Side-chain replacements in a minibinder against a Clostridium phage head closure protein

A glutamate flanked by a lysine and a phenylalanine is the most distinctive residue of this site, since the starting binder reaches it from both a helix and a strand. It belongs to the target, a phage head closure protein from Clostridium. All structures and binding effects here are computed estimates that experiments would have to confirm.

Target sequence: MAFEVKIGELRHPIYFGKITKVKEDGFIVAKEFVSEFTSRAKIKHLYGKEFWEAKSMQKEKTIKFIIRYDSRITYDYKISFNNTIYEIDDINNIDELNKWLEIKANVLIGDM

Starting binder sequence: QEEEEEEAEASPEEERAYRERGNAYFRRRMRQLQAQAEEAEEAAGEERLRLQEVIIFLFDPNGRPYEPVVIRIRVAAQ

Computed backbone of the complex, before any changes:
Amino acid sequence: MAFEVKIGELRHPIYFGKITKVKEDGFIVAKEFVSEFTSRAKIKHLYGKEFWEAKSMQKEKTIKFIIRYDSRITYDYKISFNNTIYEIDDINNIDELNKWLEIKANVLIGDM
Amino acid sequence: QEEEEEEAEASPEEERAYRERGNAYFRRRMRQLQAQAEEAEEAAGEERLRLQEVIIFLFDPNGRPYEPVVIRIRVAAQ
């Protein structure tokens, strides 16, 4: 079954960046996400077996981002979408063609 | 879990102290970001700028985040 993404479906800006902790006097006073680059994404929600697997790990708000292939993306990046920070669970290079990435990510910081 | 191990609510004094620390960090960070943006505009011109997103999460003494601030600034493109 061929994987297909229409360009118009990549509607949502998402930001790739990293989180740092700010400590003062031994207390974490802030965490900061700083983006390094952006991409346009299609949002997919989990369903069926995959959803139940995520829910069993207390990650029921896990979603998928479909983007154009981008070699800069590694598991060290966090994703900002709708002011929510996501942690990458899986990066799938669709059919290893370097055309599309399907990124599965769970909520790391707050559903705002 | 024991009640003494789970102090679920911060005292007013603890909340105030964390707010003050967070506010001090936030003010310092905002000055840094503003200087960064001004430097980028001076060096690069508008067409060589990119949008950078910065999200600052402040925390209460129980480690729960509250009231994040989302800042988008223009910085030098890579």

The binder's first strand pairs with the target strand that carries this glutamate, Glu32. Its first helix covers target residues from Val22 to Glu32, and its second strand lies near target Asn83 and Met112. Each mutant is compared with the incumbent, the best design so far. Replaced residues always belong to the binder, and the partners they touch belong to the target.

(1) The first mutant has phenylalanine in place of Glu53, a first-strand residue that rests on Tyr15 and hydrogen-bonds to Ser35 and Ser80. As a result, predicted affinity is neither gained nor lost, and the incumbent stays. Phenylalanine gives up the Ser80 bond but keeps Tyr15 and the main-chain bonds to Ser35, while binder Arg21 gains a salt bridge to target Asp25. The retained contacts, which need no carboxylate, probably matter most here.

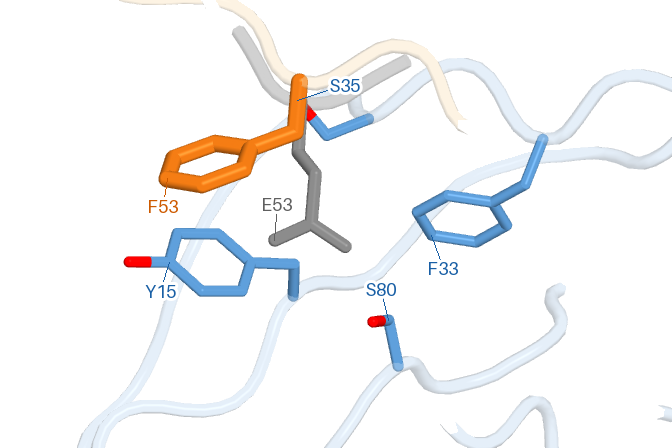
Phenylalanine in place of Glu53 near target Tyr15, Ser35 and Ser80, with the old side chain gray, the new one orange and target residues blue. Here and below, any dashes link polar atoms that lie close in one sampled model; some don't hold up in repeat predictions, and the text doesn't count them.

(2) Leucine in place of Arg50 is combined with lysine in place of Ile56, both on the first strand. The arginine hydrogen-bonds to the Glu36 backbone, and the isoleucine lies against Glu32. Modeling suggests that the binder loses much of its affinity, and the pair is discarded. The mutant cannot be placed reliably on the target, so its contacts offer no explanation. Losing the arginine's bond or a strand-favoring isoleucine could be responsible, but the two effects cannot be separated.

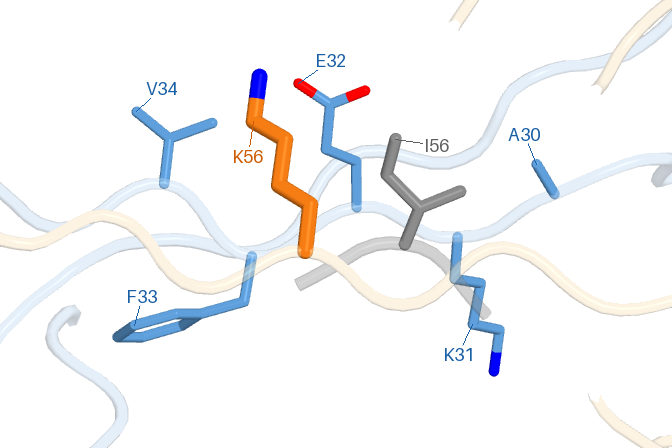
Lysine in place of Ile56 near target Lys31, Glu32 and Phe33, with the mutant laid onto the earlier design's pose.

(3) This mutant carries valine in place of Ile55 and alanine in place of Val70. Ile55 pairs with the backbone of Phe33 and packs against that residue, while Val70, on the second strand, touches Asn83. For predicted binding, the pair is inconsequential, and neither is kept. Valine preserves both Phe33 interactions and adds Ile85, whereas alanine only grazes Asn83. The trimming is probably tolerated because the strand pairing survives.

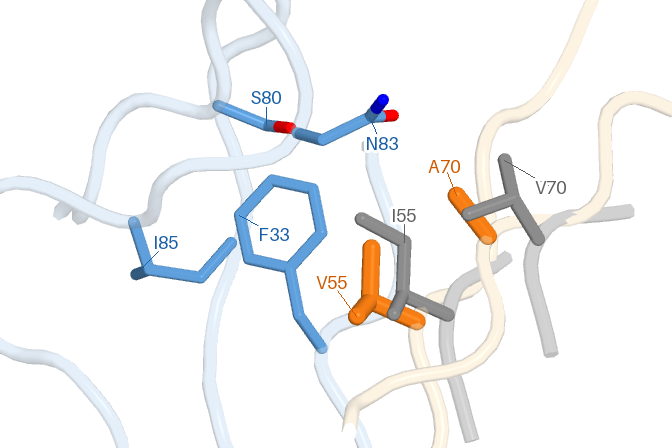
Valine in place of Ile55 and alanine in place of Val70, with target Phe33, Asn83 and Ile85.

(4) Threonine is tried in place of Val54, which sits against Glu32 and Val34 in the paired strands. Computed binding moves neither up nor down, so valine remains. Threonine holds Glu32 but lets go of Val34, and binder Arg50 gains a hydrogen bond to the target's Ser35 backbone. Threonine suits a strand much as valine does, and the Val34 contact appears to contribute little.

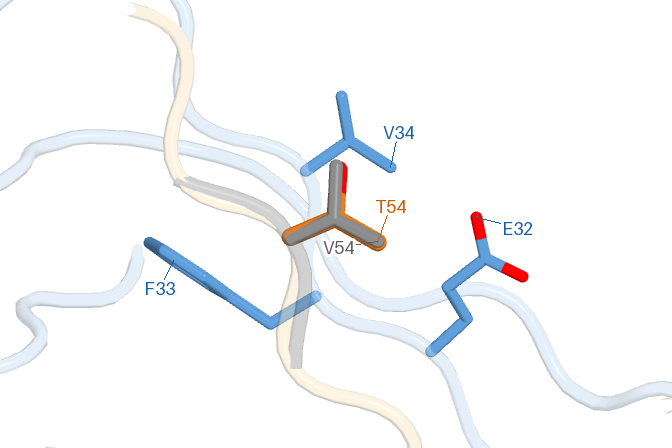
Threonine in place of Val54, beside target Glu32, Phe33 and Val34.

(5) The helix receives leucine in place of Tyr25, which packs against Val22 and Ala30 and hydrogen-bonds to Glu32. The replacement makes predicted binding far weaker and is rejected. Of those partners, leucine retains only Val22. A shorter, branched side chain probably cannot cover this nonpolar patch as a broad aromatic ring does.

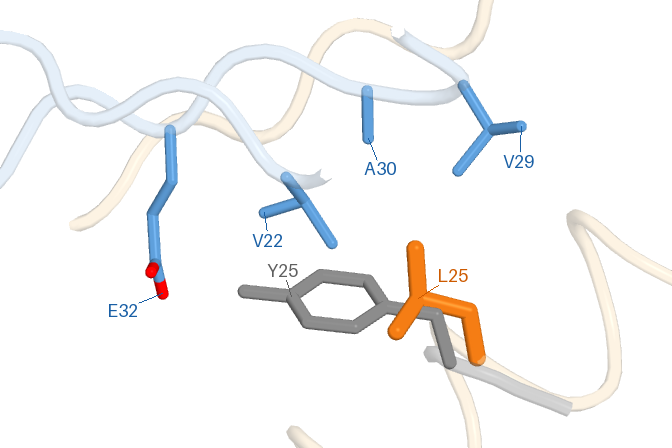
Leucine in place of Tyr25, with target Val22, Val29, Ala30 and Glu32.

(6) Arginine is introduced in place of Ala24, a helix residue with no lasting target contact. With this replacement, predicted affinity is gained, and the mutant becomes the incumbent. Arg24 forms salt bridges with target Glu24 and Asp25, and binder Arg21 also engages both. Binder Phe59 adds a main-chain bond to target Val29, although Ile56 slips off target Glu32. The likely reason is that a long, positive side chain reaches an acidic pair that alanine cannot.

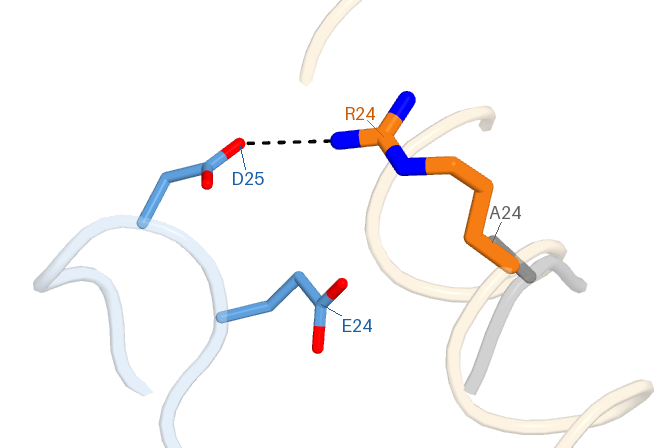
Arginine in place of Ala24, with target Glu24 and Asp25.

(7) The next mutant has glutamine in place of Tyr25, which now touches Val22, Val29 and Ala30 and still bonds to Glu32. Modeling indicates a large loss of affinity, so tyrosine stays. Glutamine keeps both valines and hydrogen-bonds to Glu24, but leaves Ala30 and Glu32. Binder Arg24 and Arg28 lose their bridges to target Asp25 and Glu24, respectively, and binder Phe57 parts from target Lys31. A flexible amide seems a poor substitute for a ring that may seat the whole helix.

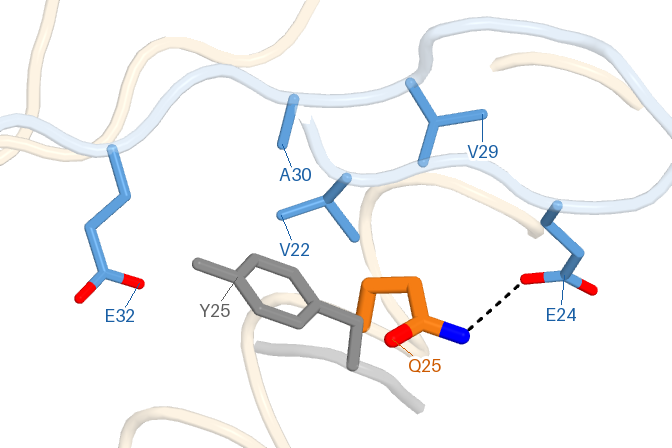
Glutamine in place of Tyr25, with target Val22, Glu24, Val29, Ala30 and Glu32.

(8) Glutamine is installed in place of both Tyr18 and Glu53. The helix tyrosine packs against Phe27, and the glutamate contacts Tyr15, Ser35 and Ser80. For predicted binding, the pair is beneficial, and both enter the new incumbent. Gln18 trades the Phe27 contact for a hydrogen bond to the Ile28 backbone, while Gln53 reproduces the glutamate's contacts. Binder Ile55 gains target Asn83, but the Arg21 bridge to target Asp25 and the Phe57 contact with target Lys31 disappear. The new bond may help, although this mutant alone cannot assign credit.

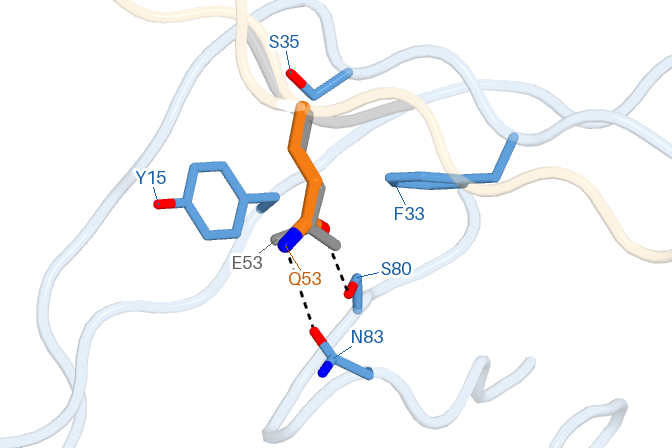
Glutamine in place of Glu53, with target Tyr15, Ser35, Ser80 and Asn83.

(9) Glutamate in place of Gln53, which contacts Tyr15, Ser35 and Ser80, reverses one of those replacements. Computed binding shifts in neither direction, and Gln53 is retained. Glutamate makes the same contacts, though binder Ile55 loses target Asn83. The preceding gain therefore probably owes more to Gln18, whose amide can bond to the target's main chain, than to removal of this charge.

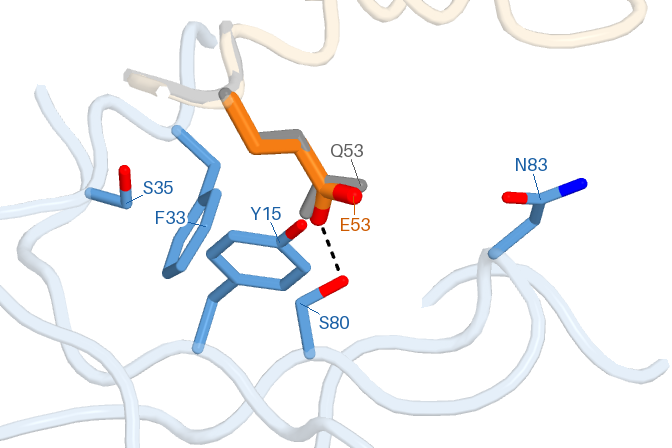
Glutamate in place of Gln53, with target Tyr15, Ser35, Ser80 and Asn83.

(10) Phenylalanine in place of Tyr25 accompanies alanine in place of Val54. The tyrosine currently touches Val22, Glu24, Val29 and Ala30 and bonds to Glu32; the valine touches Glu32 and Val34. Together they make predicted binding no different, and the incumbent stands. Phenylalanine keeps only Val22 and Ala30, and alanine merely brushes the target strand. Binder Ile56 regains target Glu32, while Gln52 loses its bond to the target's Ser35 backbone. Since leucine and glutamine both lose Ala30, a ring spanning Val22 and Ala30 appears more important than the hydroxyl.

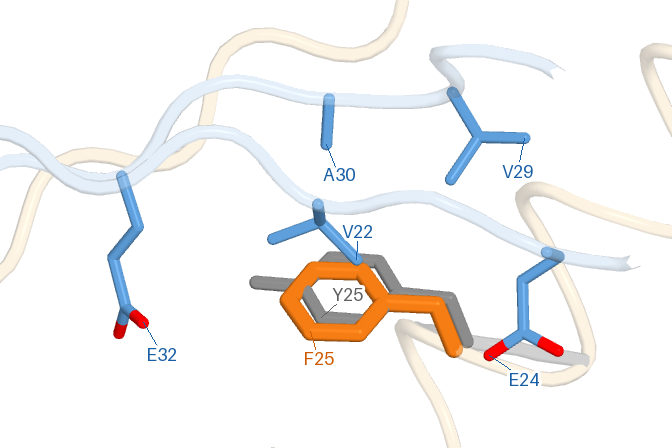
Phenylalanine in place of Tyr25, with target Val22, Val29, Ala30 and Glu32.

(11) The second strand receives arginine in place of Pro68, which has no persistent target contact in the incumbent. As a result, affinity is predicted to rise, and this mutant takes over as incumbent. Arg68 hydrogen-bonds to the backbone of Asn83, and binder Pro65 settles against target Met112. Arginine's reach probably lets it anchor this strand to the target loop, and removing a proline may also make the strand more regular.

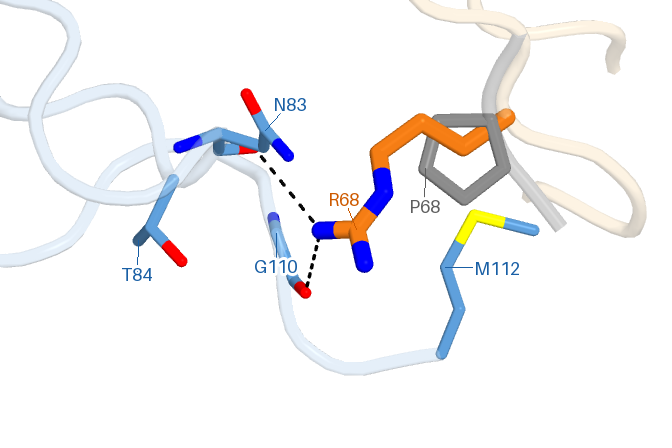
Arginine in place of Pro68, with target Asn83, Thr84 and Met112.

(12) Glutamate in place of Gln53 is paired with valine in place of Ile55. Gln53 now bonds to Asn83 in addition to its earlier partners, and Ile55 touches Phe33 and Asn83. Modeling suggests that the binder retains its affinity, and the pair is not adopted. Both positions lose Asn83, as does binder Val70, while Arg68 gains another hydrogen bond to it. That bond and the intact strand pairing may offset the losses.

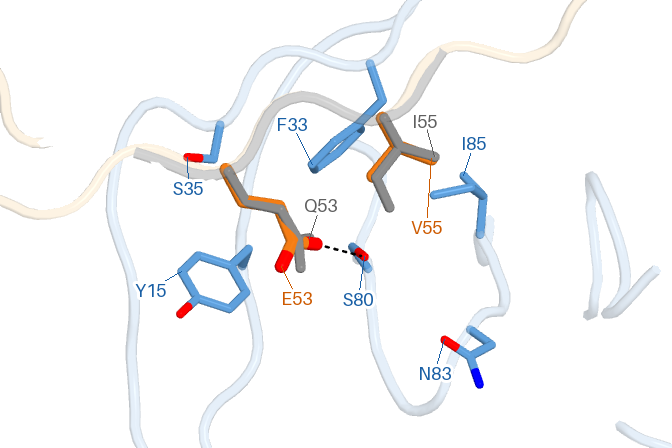
Glutamate in place of Gln53 and valine in place of Ile55, with target Tyr15, Phe33, Ser35 and Asn83.

(13) This mutant has tyrosine in place of Phe57, which pairs with the Lys31 backbone and packs against Ile85 and Ile109. For modeled binding, the replacement is of no consequence, so phenylalanine stays. Tyrosine makes the same contacts, and its hydroxyl finds no target partner. Either ring apparently serves against these isoleucines.

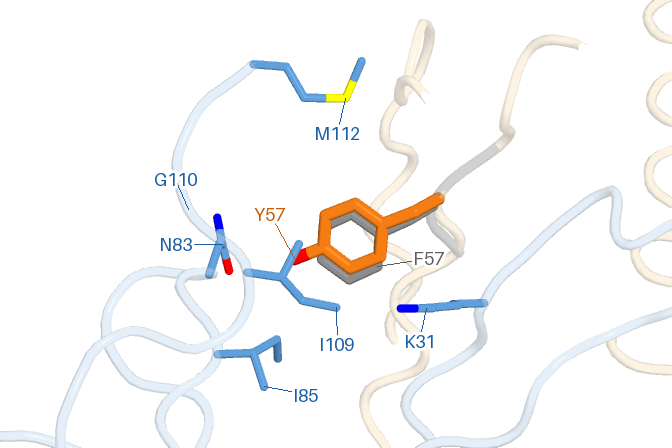
Tyrosine in place of Phe57, with target Lys31, Ile85 and Ile109.

(14) Glutamate in place of Ile55 comes with tyrosine in place of Phe59. Ile55 pairs with Phe33 and touches Asn83, while Phe59 pairs with Val29 and lies against Val29, Ala30 and Lys31. Predicted binding holds level, and the incumbent is unchanged. Both main-chain pairings persist. Glu55 leaves Asn83 and bonds to Ser80, and Tyr59 stops packing against Val29. Binder Gln53 loses its bonds to target Ser80 and Asn83, and Arg68 exchanges its bond to the Asn83 backbone for another to that residue. The polar contacts seem merely to be redistributed.

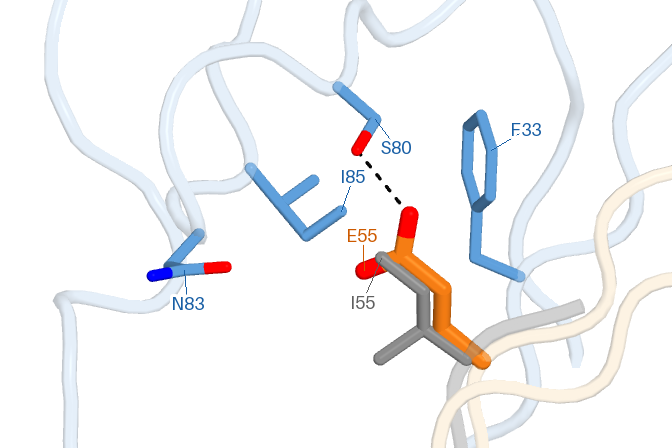
Glutamate in place of Ile55, with target Phe33, Ser80, Asn83 and Ile85.

(15) Glutamate is tried in place of Gln32, a helix residue that does not regularly touch the target. The replacement leaves predicted binding no different and is not carried forward. The glutamate also lacks a steady partner, so its charge probably lies too far away to matter.

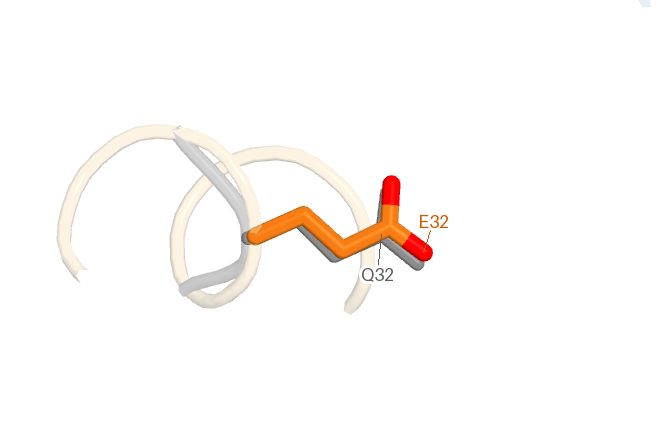
Glutamate in place of Gln32, with no target residue near enough to be drawn.

(16) The second strand receives leucine in place of Glu67, which only skims Met112. Affinity is predicted to be neither gained nor lost, and glutamate remains. Leucine could pack well with a methionine, but it too makes only glancing contact, presumably too little to help.

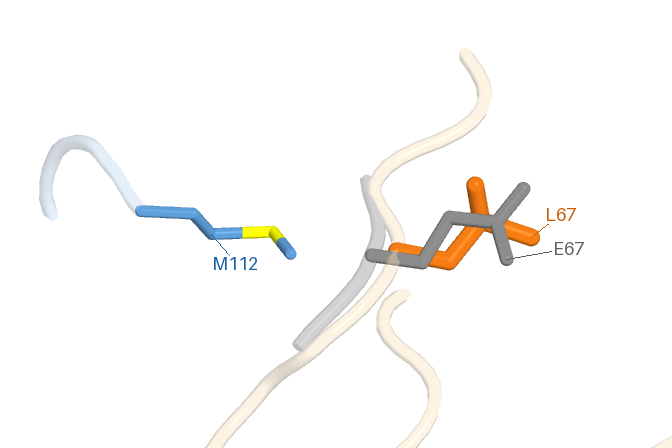
Leucine in place of Glu67, near target Met112.

The best design is mutant 11, which carries glutamine in place of Tyr18, arginine in place of Ala24, glutamine in place of Glu53 and arginine in place of Pro68. Its modeled interface is confident, and its predicted binding is far better than that of the starting design.

Final binder sequence: QEEEEEEAEASPEEERAQRERGNRYFRRRMRQLQAQAEEAEEAAGEERLRLQQVIIFLFDPNGRPYERVVIRIRVAAQ

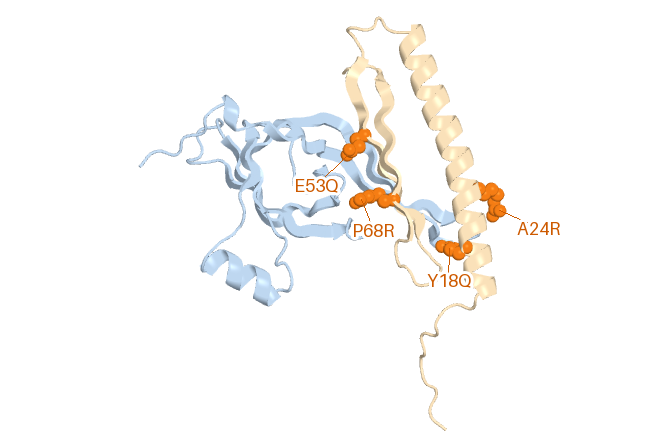
The final complex, with the target pale blue, the binder pale orange and the side chains that differ from the start as orange spheres.

The predictions favor a binder whose strand pairs, through positions 53, 55, 57 and 59, with target Ser35, Phe33, Lys31 and Val29. Side chains at 53 to 55 can vary considerably, and either phenylalanine or tyrosine serves at 57 and 59. On the helix, the models favor an aromatic ring at 25 over target Val22 and Ala30, arginine at 24 facing target Glu24 and Asp25, and probably glutamine at 18 for the target's Ile28 backbone. They also favor arginine at 68, reaching target Asn83. They argue against leucine or glutamine at 25, and against combining leucine at 50 with lysine at 56. The replacements tried at binder positions 32 and 67, which make little or no contact, bring no predicted benefit.